Client: Here is my target, an ABM domain-containing protein from bacteria: MFIVANRIPVAVDWQDEFENRFRQRVGQIDQQAGFVSMQILKPVSEGAPYIVFTSWQDEAAFEAWVQSEGFKLSHQNPLPKEAFTGRPMIEKHQVVIST

The starting binder is this nanobody: QVQLVESGGGLVQPGGSLRLSCAASGFSLISYNIFYNGWFRQAPGQGLEAVAAILGSGGYTYYADSVKGRFTISRDNSKNTLYLQMNSLRAEDTAVYYCAAANNMYPDEPRFIDYWGQGTLVTVSS

Structure prediction before any mutation:
């Protein structure tokens, strides 16, 4: 199982709008072959970012999503620039233990 | 040392074409800690404008509305080089063009760019 964690530093005044965009989304990613799950992680530690945590059957499934019309549609209306307190960053992981 | 070096700028007449190149050294444009490869431009007295980008393995491309249908972004992974083919050039395309790379998927925000080239000047004038 392949993990993509998108670490997004969101300004306090924009956190509700950030979360609402995920709650109101039509599930384009949910229909993608090899998609397993998505979790939106709200930081509880001071200074930690939000994480859009996605799980995929393998890396190829994630790359197919990036190439899809669903990905393009999902990224057409980003939050305004002032909503971010720092640089977003992508981390990629292979699950080696699961219980 | 990480470096992005642009080339191919110059003076061209309206309606002409140029091809920009951006050679990367010290890192791979397709390494797993780089997700974005793209071009920004800055016209005299203006801010940075996102022009075009490739995300991930190259399946998703972004173009600013002002350049759609005229500009084509491409990448040669074997040469670790990003390209911008600019056709049907107009006077308003005159700018310094910057190559950019980052580990995120936000193609229009210069604050999120990790690596910048030095820029190459494109002048479109009769």
């Amino acid at each position: 199982m392949f993990i993509v964690a998108n670490r997004i530093p969101v300004a306090v005044d924009w956190q509700d709008e950030f979360e609402n965009r995920f709650r109101q989304r039509v599930g384009q990613i949910d229909q993608q072959a090899g998609f397993v799950s998505m979790q939106i992680l709200k930081p509880v530690s001071e200074g930690a970012p939000y994480i859009v945590f996605t799980s995929w059957q393998d890396e190829a499934a994630f790359e197919a999503w990036v190439q899809s019309e669903g990905f393009k549609l999902s990224h057409q209306n980003p939050l305004p620039k002032e909503a971010f307190t720092g640089r977003p960053m992508i981390e990629k992981h292979q699950v080696v233990i699961s219980t | 040392q990480v470096q992005l070096v642009e080339s191919g700028g110059g003076l061209v007449q309206p309606g002409g074409s140029l091809r920009l190149s951006c050679a990367a050294s010290g890192f791979s444009l397709i390494s797993y800690n780089i997700f974005y490869n793209g071009w920004f431009r800055q016209a005299p007295g203006q801010g940075l404008e996102a022009v075009a980008a490739i995300l991930g393995s190259g399946g998703y491309t972004y173009y600013a509305d002002s350049v759609k249908g005229r500009f084509t972004i491409s990448r040669d992974n074997s040469k670790n080089t990003l390209y911008l083919q600019m056709n049907s050039l107009r006077a308003e395309d005159t700018a310094v063009y910057y190559c950019a790379a980052a580990n995120n998927m936000y193609p229009d925000e210069p604050r999120f760019i990790d690596y910048w080239g030095q820029g190459t000047l494109v002048t479109v004038s009769s």

How does it sit?

Consultant: Every structure and outcome here comes from computation, not from a bench measurement. Numbering is sequential along each chain, with no antibody scheme.

CDR1 and CDR2 meet a helical face, including target Phe62, Glu63, Val66 and Phe71. CDR3 pairs backbones with strand residue Ile90 and covers the target loop carrying Phe84, Arg87 and Pro88.

Client: Binder mutant p.Asn103Asp/p.Tyr106Trp: keep or toss?

Consultant: Toss; predicted binding worsens greatly. In CDR3, Asn103 hydrogen-bonds to the backbone of target Ile90, and Tyr106 rests against target Phe84 and Pro88. The mutant has no reliable placement. Charge beside the strand or an oversized ring could be responsible.

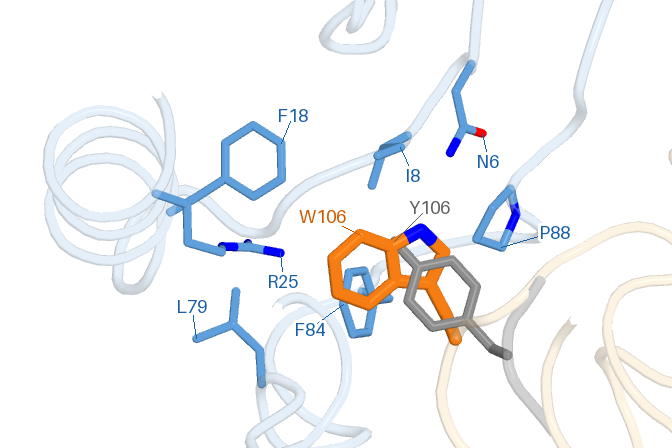
Binder p.Tyr106Trp, old side chain gray and new orange, with target residues including Leu79, Phe84 and Pro88 in blue. Here and below, any dashes link polar atoms that lie close in one sampled model; the description keeps to bonds found in a majority of the models.

Client: How does p.Gly59Gln/p.Met105Tyr compare with the running best?

Consultant: Its predicted affinity falls far short. CDR2's Gly59 grazes target Gln67, while CDR3's Met105 nestles among target Phe71, His75 and Ile90. A rigid ring may fit there less well than flexible methionine, but the pose is uncertain and neither swap is isolated.

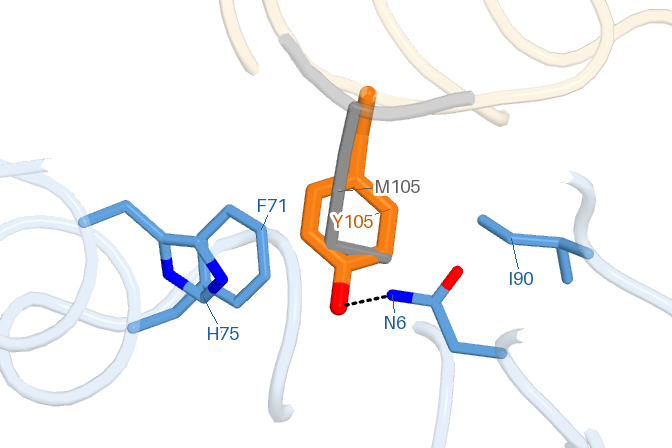
Binder p.Met105Tyr with target Phe71, His75 and Ile90.

Client: How would p.Arg111Thr/p.Asp114Ala change engagement?

Consultant: It sharply weakens modelled engagement. In CDR3, Arg111 hydrogen-bonds to target Lys81 and Arg87, and Asp114 forms a salt bridge with that arginine. Alanine cannot supply the charge, a plausible cost, though no dependable pose emerges.

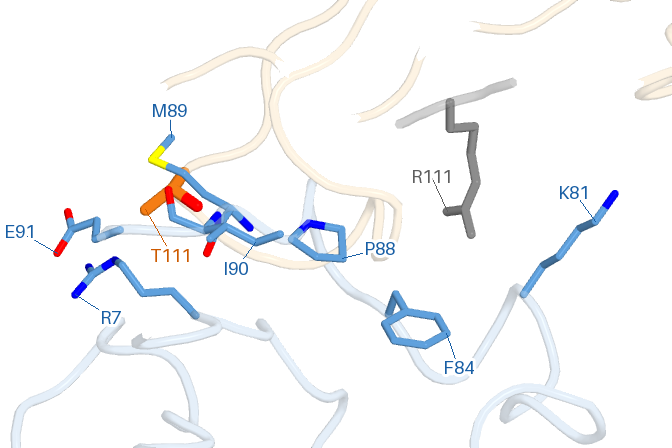
Binder p.Arg111Thr, overlaid on the earlier pose, with target Lys81, Phe84 and Pro88.

Client: Keep or toss p.Phe35Gln/p.Tyr60Asp?

Consultant: Toss; computed binding is far worse. CDR1's Phe35 lies against target Phe62, Val66 and Ile90, and CDR2's Tyr60 against target Phe71 and Lys72. Polar replacements probably suit this largely hydrophobic surface poorly, although their placement is unresolved.

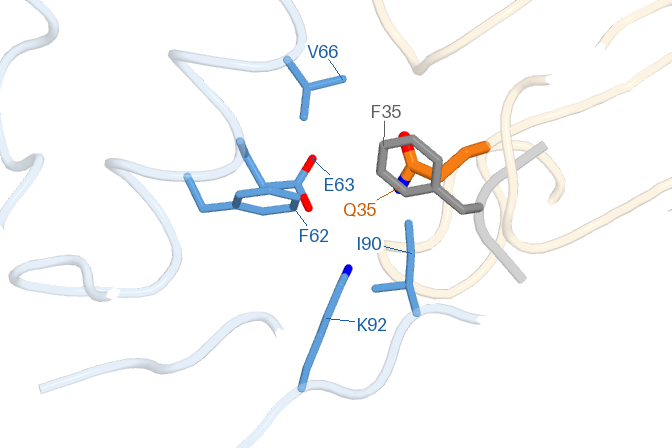
Binder p.Phe35Gln with target Phe62, Val66 and Ile90.

Client: Where does p.Ser57Lys stand against the running best?

Consultant: It outperforms it in predicted affinity and is carried forward. CDR2's Ser57 hydrogen-bonds to target Glu63 and Gln67. Lysine gives up those side-chain bonds but keeps the backbone bond to Glu63, lies along that residue and forms a salt bridge with target Glu59. A long, positive side chain seems to suit this acidic patch.

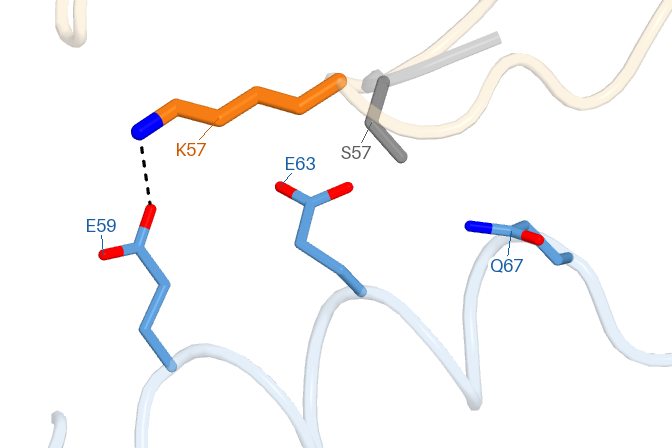
Binder p.Ser57Lys with target Glu59, Glu63 and Gln67.

Client: What would p.Phe35Arg/p.Leu55Ser do to engagement?

Consultant: It is expected to weaken it greatly. Binder Phe35 and CDR2's Leu55 both touch target Phe71, part of the hydrophobic helical face. The mutant cannot be placed reliably, perhaps because a charge and a small hydroxyl cover that surface poorly.

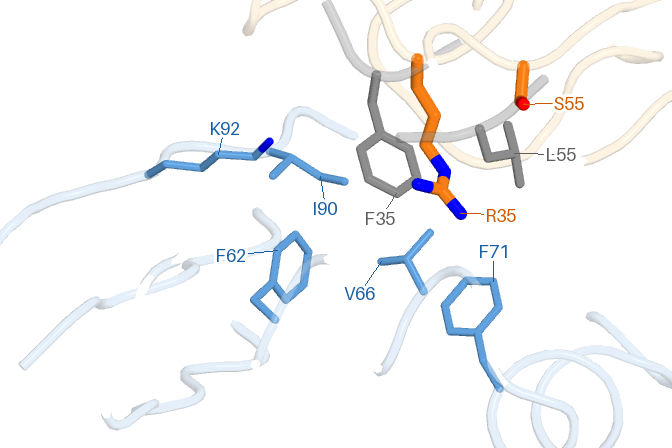
Binder p.Phe35Arg/p.Leu55Ser with target Phe62, Val66, Phe71 and Ile90.

Client: Is p.Asn104Arg one to keep or toss?

Consultant: Toss; predicted binding drops steeply. Either residue at this CDR3 position leans on target Pro88, but binder Ile113 loses its backbone hydrogen bond to target Arg87. Extra bulk and positive charge near that arginine may unsettle the loop.

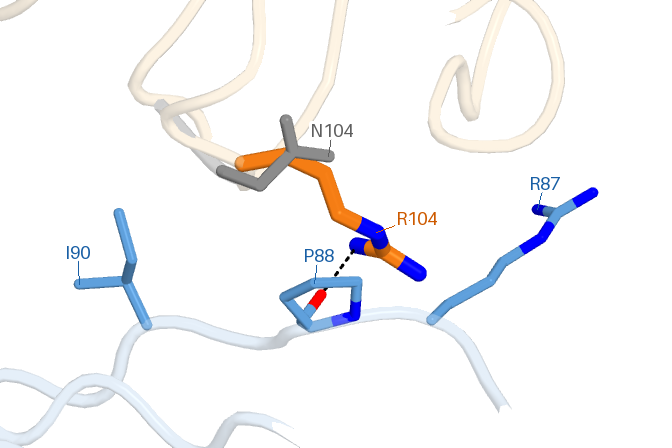
Binder p.Asn104Arg with target Arg87, Pro88 and Ile90.

Client: How does p.Gly59Asp/p.Phe112Met measure up?

Consultant: It falls far below the running best in computed affinity. Binder position 59 still skims target Gln67, and CDR3's Met112 meets target Phe84, Arg87 and Pro88 just as phenylalanine does. The contacts don't explain the drop; a flat ring or glycine's flexibility might matter.

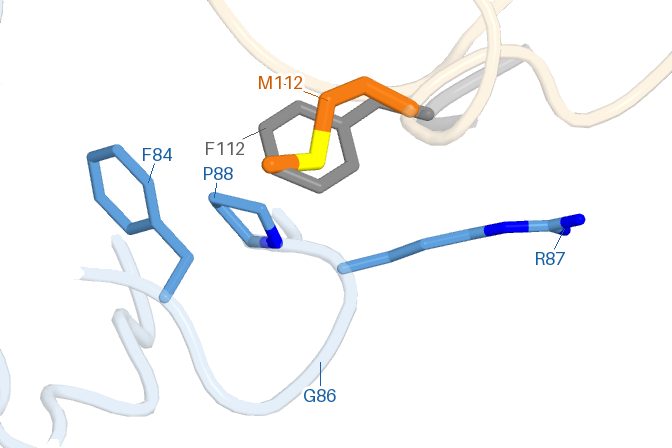
Binder p.Phe112Met with target Phe84, Arg87 and Pro88.

Client: How would p.Phe35Tyr affect engagement?

Consultant: It greatly weakens predicted engagement. Tyrosine gains a hydrogen bond to target Glu63 and contact with Lys92, but leaves Phe71. Neighbouring contacts shift too: binder Tyr32 gains target Lys92, while binder Met105 loses target His75 and binder Tyr60 trades target Lys72 for Gln67. Accommodating one hydroxyl apparently costs more than its bond returns.

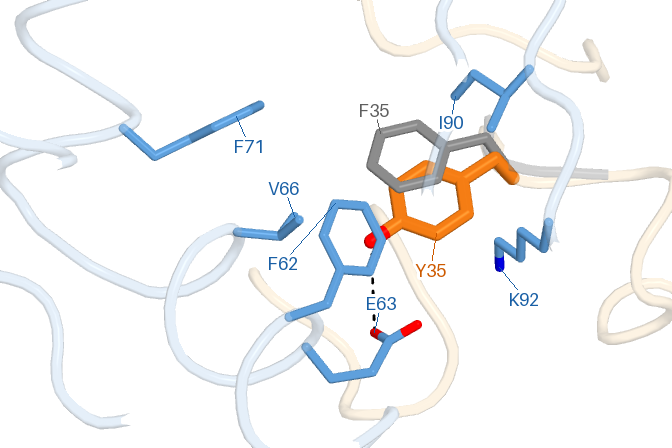
Binder p.Phe35Tyr with target Phe62, Glu63, Phe71 and Lys92.

Client: And p.Asn103Met/p.Arg111Ile, keep or toss?

Consultant: Toss; modelled binding is much poorer. Binder Asn103 and Arg111 hydrogen-bond to the target backbone at Ile90 and Lys81, respectively. Hydrophobic side chains cannot make such bonds, but with two swaps and no trustworthy pose, the cause stays open.

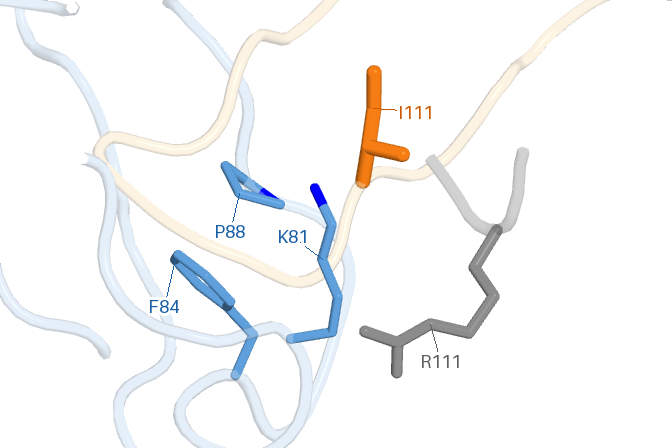
Binder p.Arg111Ile, overlaid on the earlier pose, with target Lys81, Phe84 and Pro88.

Client: How does p.Tyr60Gly/p.Ile113Val compare with the running best?

Consultant: It comes out ahead in predicted affinity, so both swaps stay. Binder Tyr60 contacts target Val66, Phe71 and Lys72, whereas glycine only brushes Val66 and Gln67. CDR3's Val113 retains the backbone bond to target Arg87, and binder Met105 gains target Phe62. Removing bulk may let the loops settle, though neither swap can take sole credit.

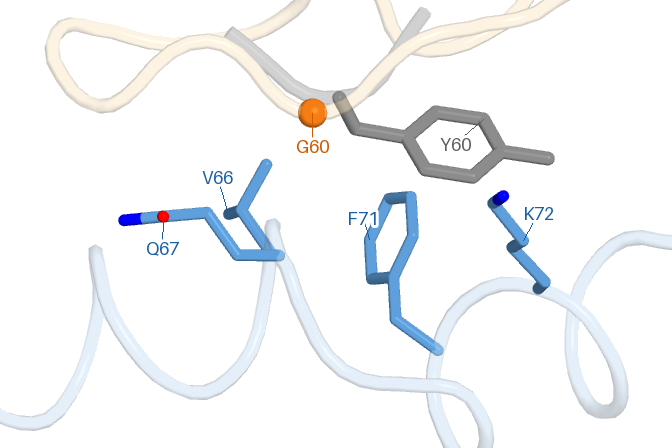
Binder p.Tyr60Gly with target Val66, Gln67, Phe71 and Lys72.

Client: What happens to engagement with p.Gly56Tyr/p.Asp114Gln?

Consultant: It weakens in the prediction. CDR2's Gly56 makes little contact, while tyrosine hydrogen-bonds to target Glu59 and meets Phe62, Glu63 and Lys92. Binder Gln114 touches target Arg87 without the salt bridge. Binder Lys57 gains a salt bridge to target Glu63, but it and Val113 lose their backbone bonds. The gains seemingly fail to cover the losses.

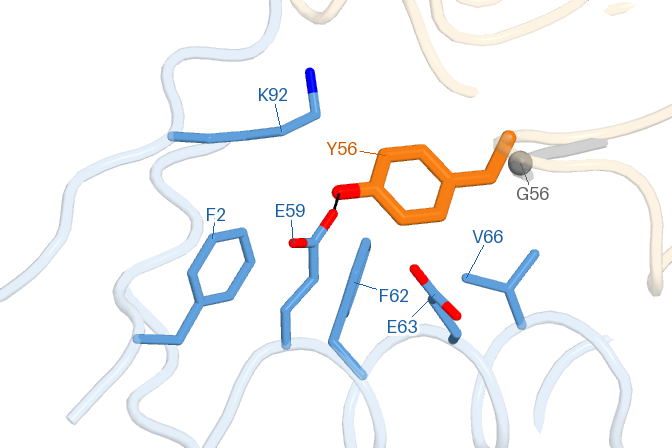
Binder p.Gly56Tyr with target Glu59, Phe62, Glu63 and Lys92.

Client: Do I keep or toss p.Glu109Thr/p.Phe112Gly?

Consultant: Toss; expected binding worsens considerably. CDR3's Thr109 sits against target Lys81, which Glu109 now only grazes, but Gly112 loses the ring's packing across target Phe84, Arg87 and Pro88. Among other losses, binder Asn103 no longer pairs backbones with target Ile90, suggesting that the ring helps seat CDR3.

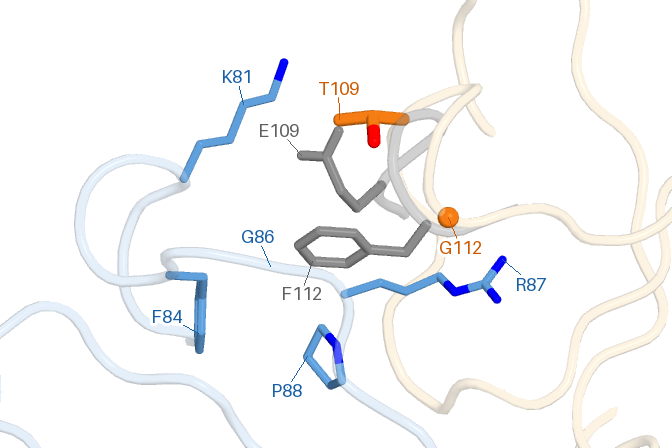
Binder p.Glu109Thr/p.Phe112Gly with target Lys81, Phe84, Arg87 and Pro88.

Client: How does p.Lys57Arg rank against the running best?

Consultant: It matches it closely in predicted affinity, so lysine stays. Arginine preserves the salt bridge to target Glu59 and the backbone bond to Glu63. Packing against Glu63 goes, while binder Gly58 gains a backbone bond to target Gln67. Either positive side chain appears to serve.

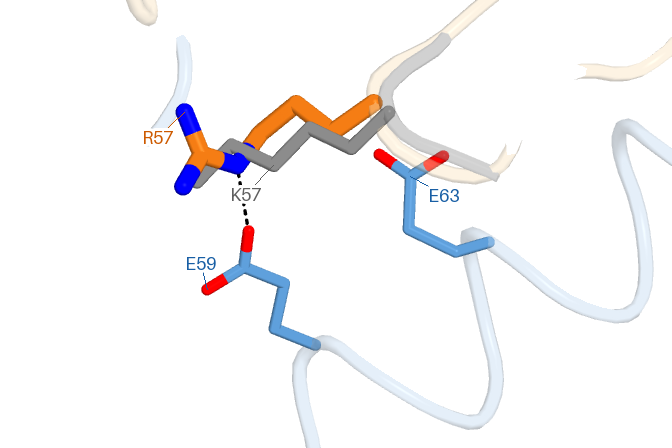
Binder p.Lys57Arg with target Glu59 and Glu63.

Client: How would p.Glu109Tyr/p.Arg111Gln alter engagement?

Consultant: It strengthens modelled engagement, and both swaps carry forward. Where binder Glu109 hardly reaches target Lys81, tyrosine lies against Pro78, Pro80 and Phe84 and hydrogen-bonds to the Leu79 backbone. Binder Gln111 surrenders arginine's bonds and merely skims target Lys81. Aromatic rings pack well on prolines, which may outweigh that loss, though the swaps are not separated.

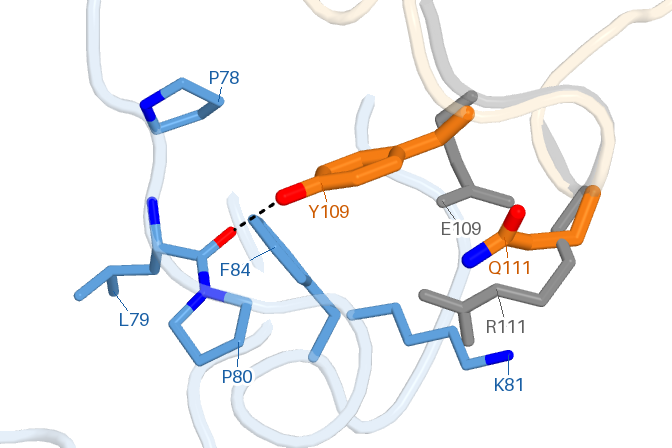
Binder p.Glu109Tyr/p.Arg111Gln with target Pro78, Leu79, Pro80, Lys81 and Phe84.

Client: For p.Tyr32Gln/p.Tyr109Gly, keep or toss?

Consultant: Toss; computed binding falls sharply. CDR1's Tyr32 packs against and hydrogen-bonds to target Glu59; glutamine keeps a bond there and adds one to Lys92. Binder Gly109 makes no lasting contact. Losing the ring on the target's proline loop is a likely cost, though position 32 may contribute.

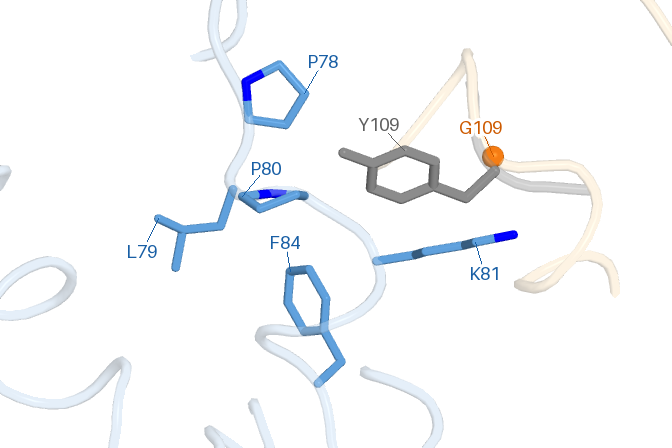
Binder p.Tyr109Gly with target Pro78, Leu79, Pro80 and Phe84.

Client: How does p.Tyr109Trp/p.Asp114Trp compare?

Consultant: Its predicted affinity trails the running best by a wide margin. No credible pose emerges. Tryptophan lacks both the hydroxyl of binder Tyr109, which bonds to target Leu79, and the charge that pairs binder Asp114 with target Arg87. Either loss, or the added bulk, could matter.

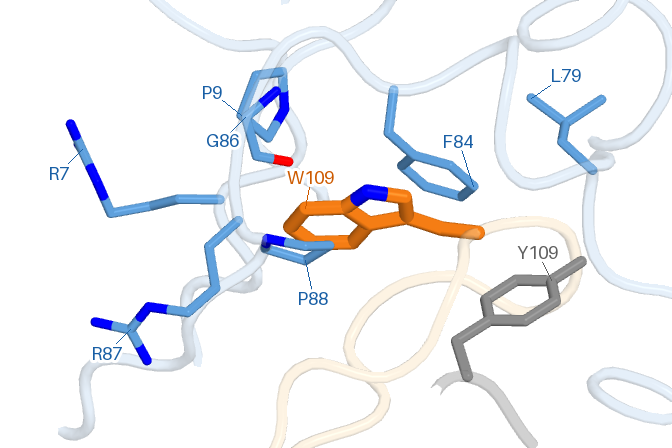
Binder p.Tyr109Trp, overlaid on the earlier pose, with target Leu79, Phe84, Arg87 and Pro88.

Client: Which design is best overall?

Consultant: The one carrying p.Ser57Lys/p.Tyr60Gly/p.Glu109Tyr/p.Arg111Gln/p.Ile113Val. It is predicted to bind far better than the start, with a confidently modelled interface. Its sequence is: QVQLVESGGGLVQPGGSLRLSCAASGFSLISYNIFYNGWFRQAPGQGLEAVAAILGKGGGTYYADSVKGRFTISRDNSKNTLYLQMNSLRAEDTAVYYCAAANNMYPDYPQFVDYWGQGTLVTVSS

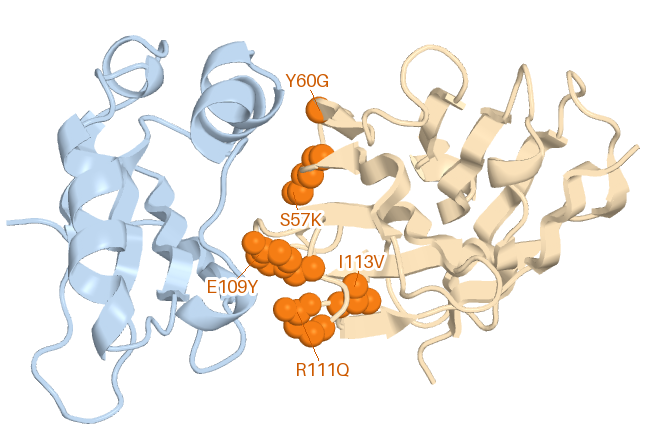
The whole final complex, target pale blue and binder pale orange, with side chains that differ from the start as orange spheres.

Client: What does this target want from a binder?

Consultant: The predictions favor hydrophobic cover from binder Phe35, Leu55 and Met105 around target Phe71 and Ile90, and aromatic rings at binder 106, 109 and 112 around target Phe84 and the nearby prolines. They favor binder Asn103 against the target strand, lysine or arginine at binder 57 facing target Glu59, and binder Asp114 facing target Arg87. Binder positions 60 and 111 can do without their original side chains, at least alongside their partner swaps.

Avoid polar groups at binder 35, even a hydroxyl, and arginine at 104. Stripping the CDR3 rings, enlarging them to tryptophan or removing the charge at 114 also looks unfavorable, though that evidence comes from paired swaps.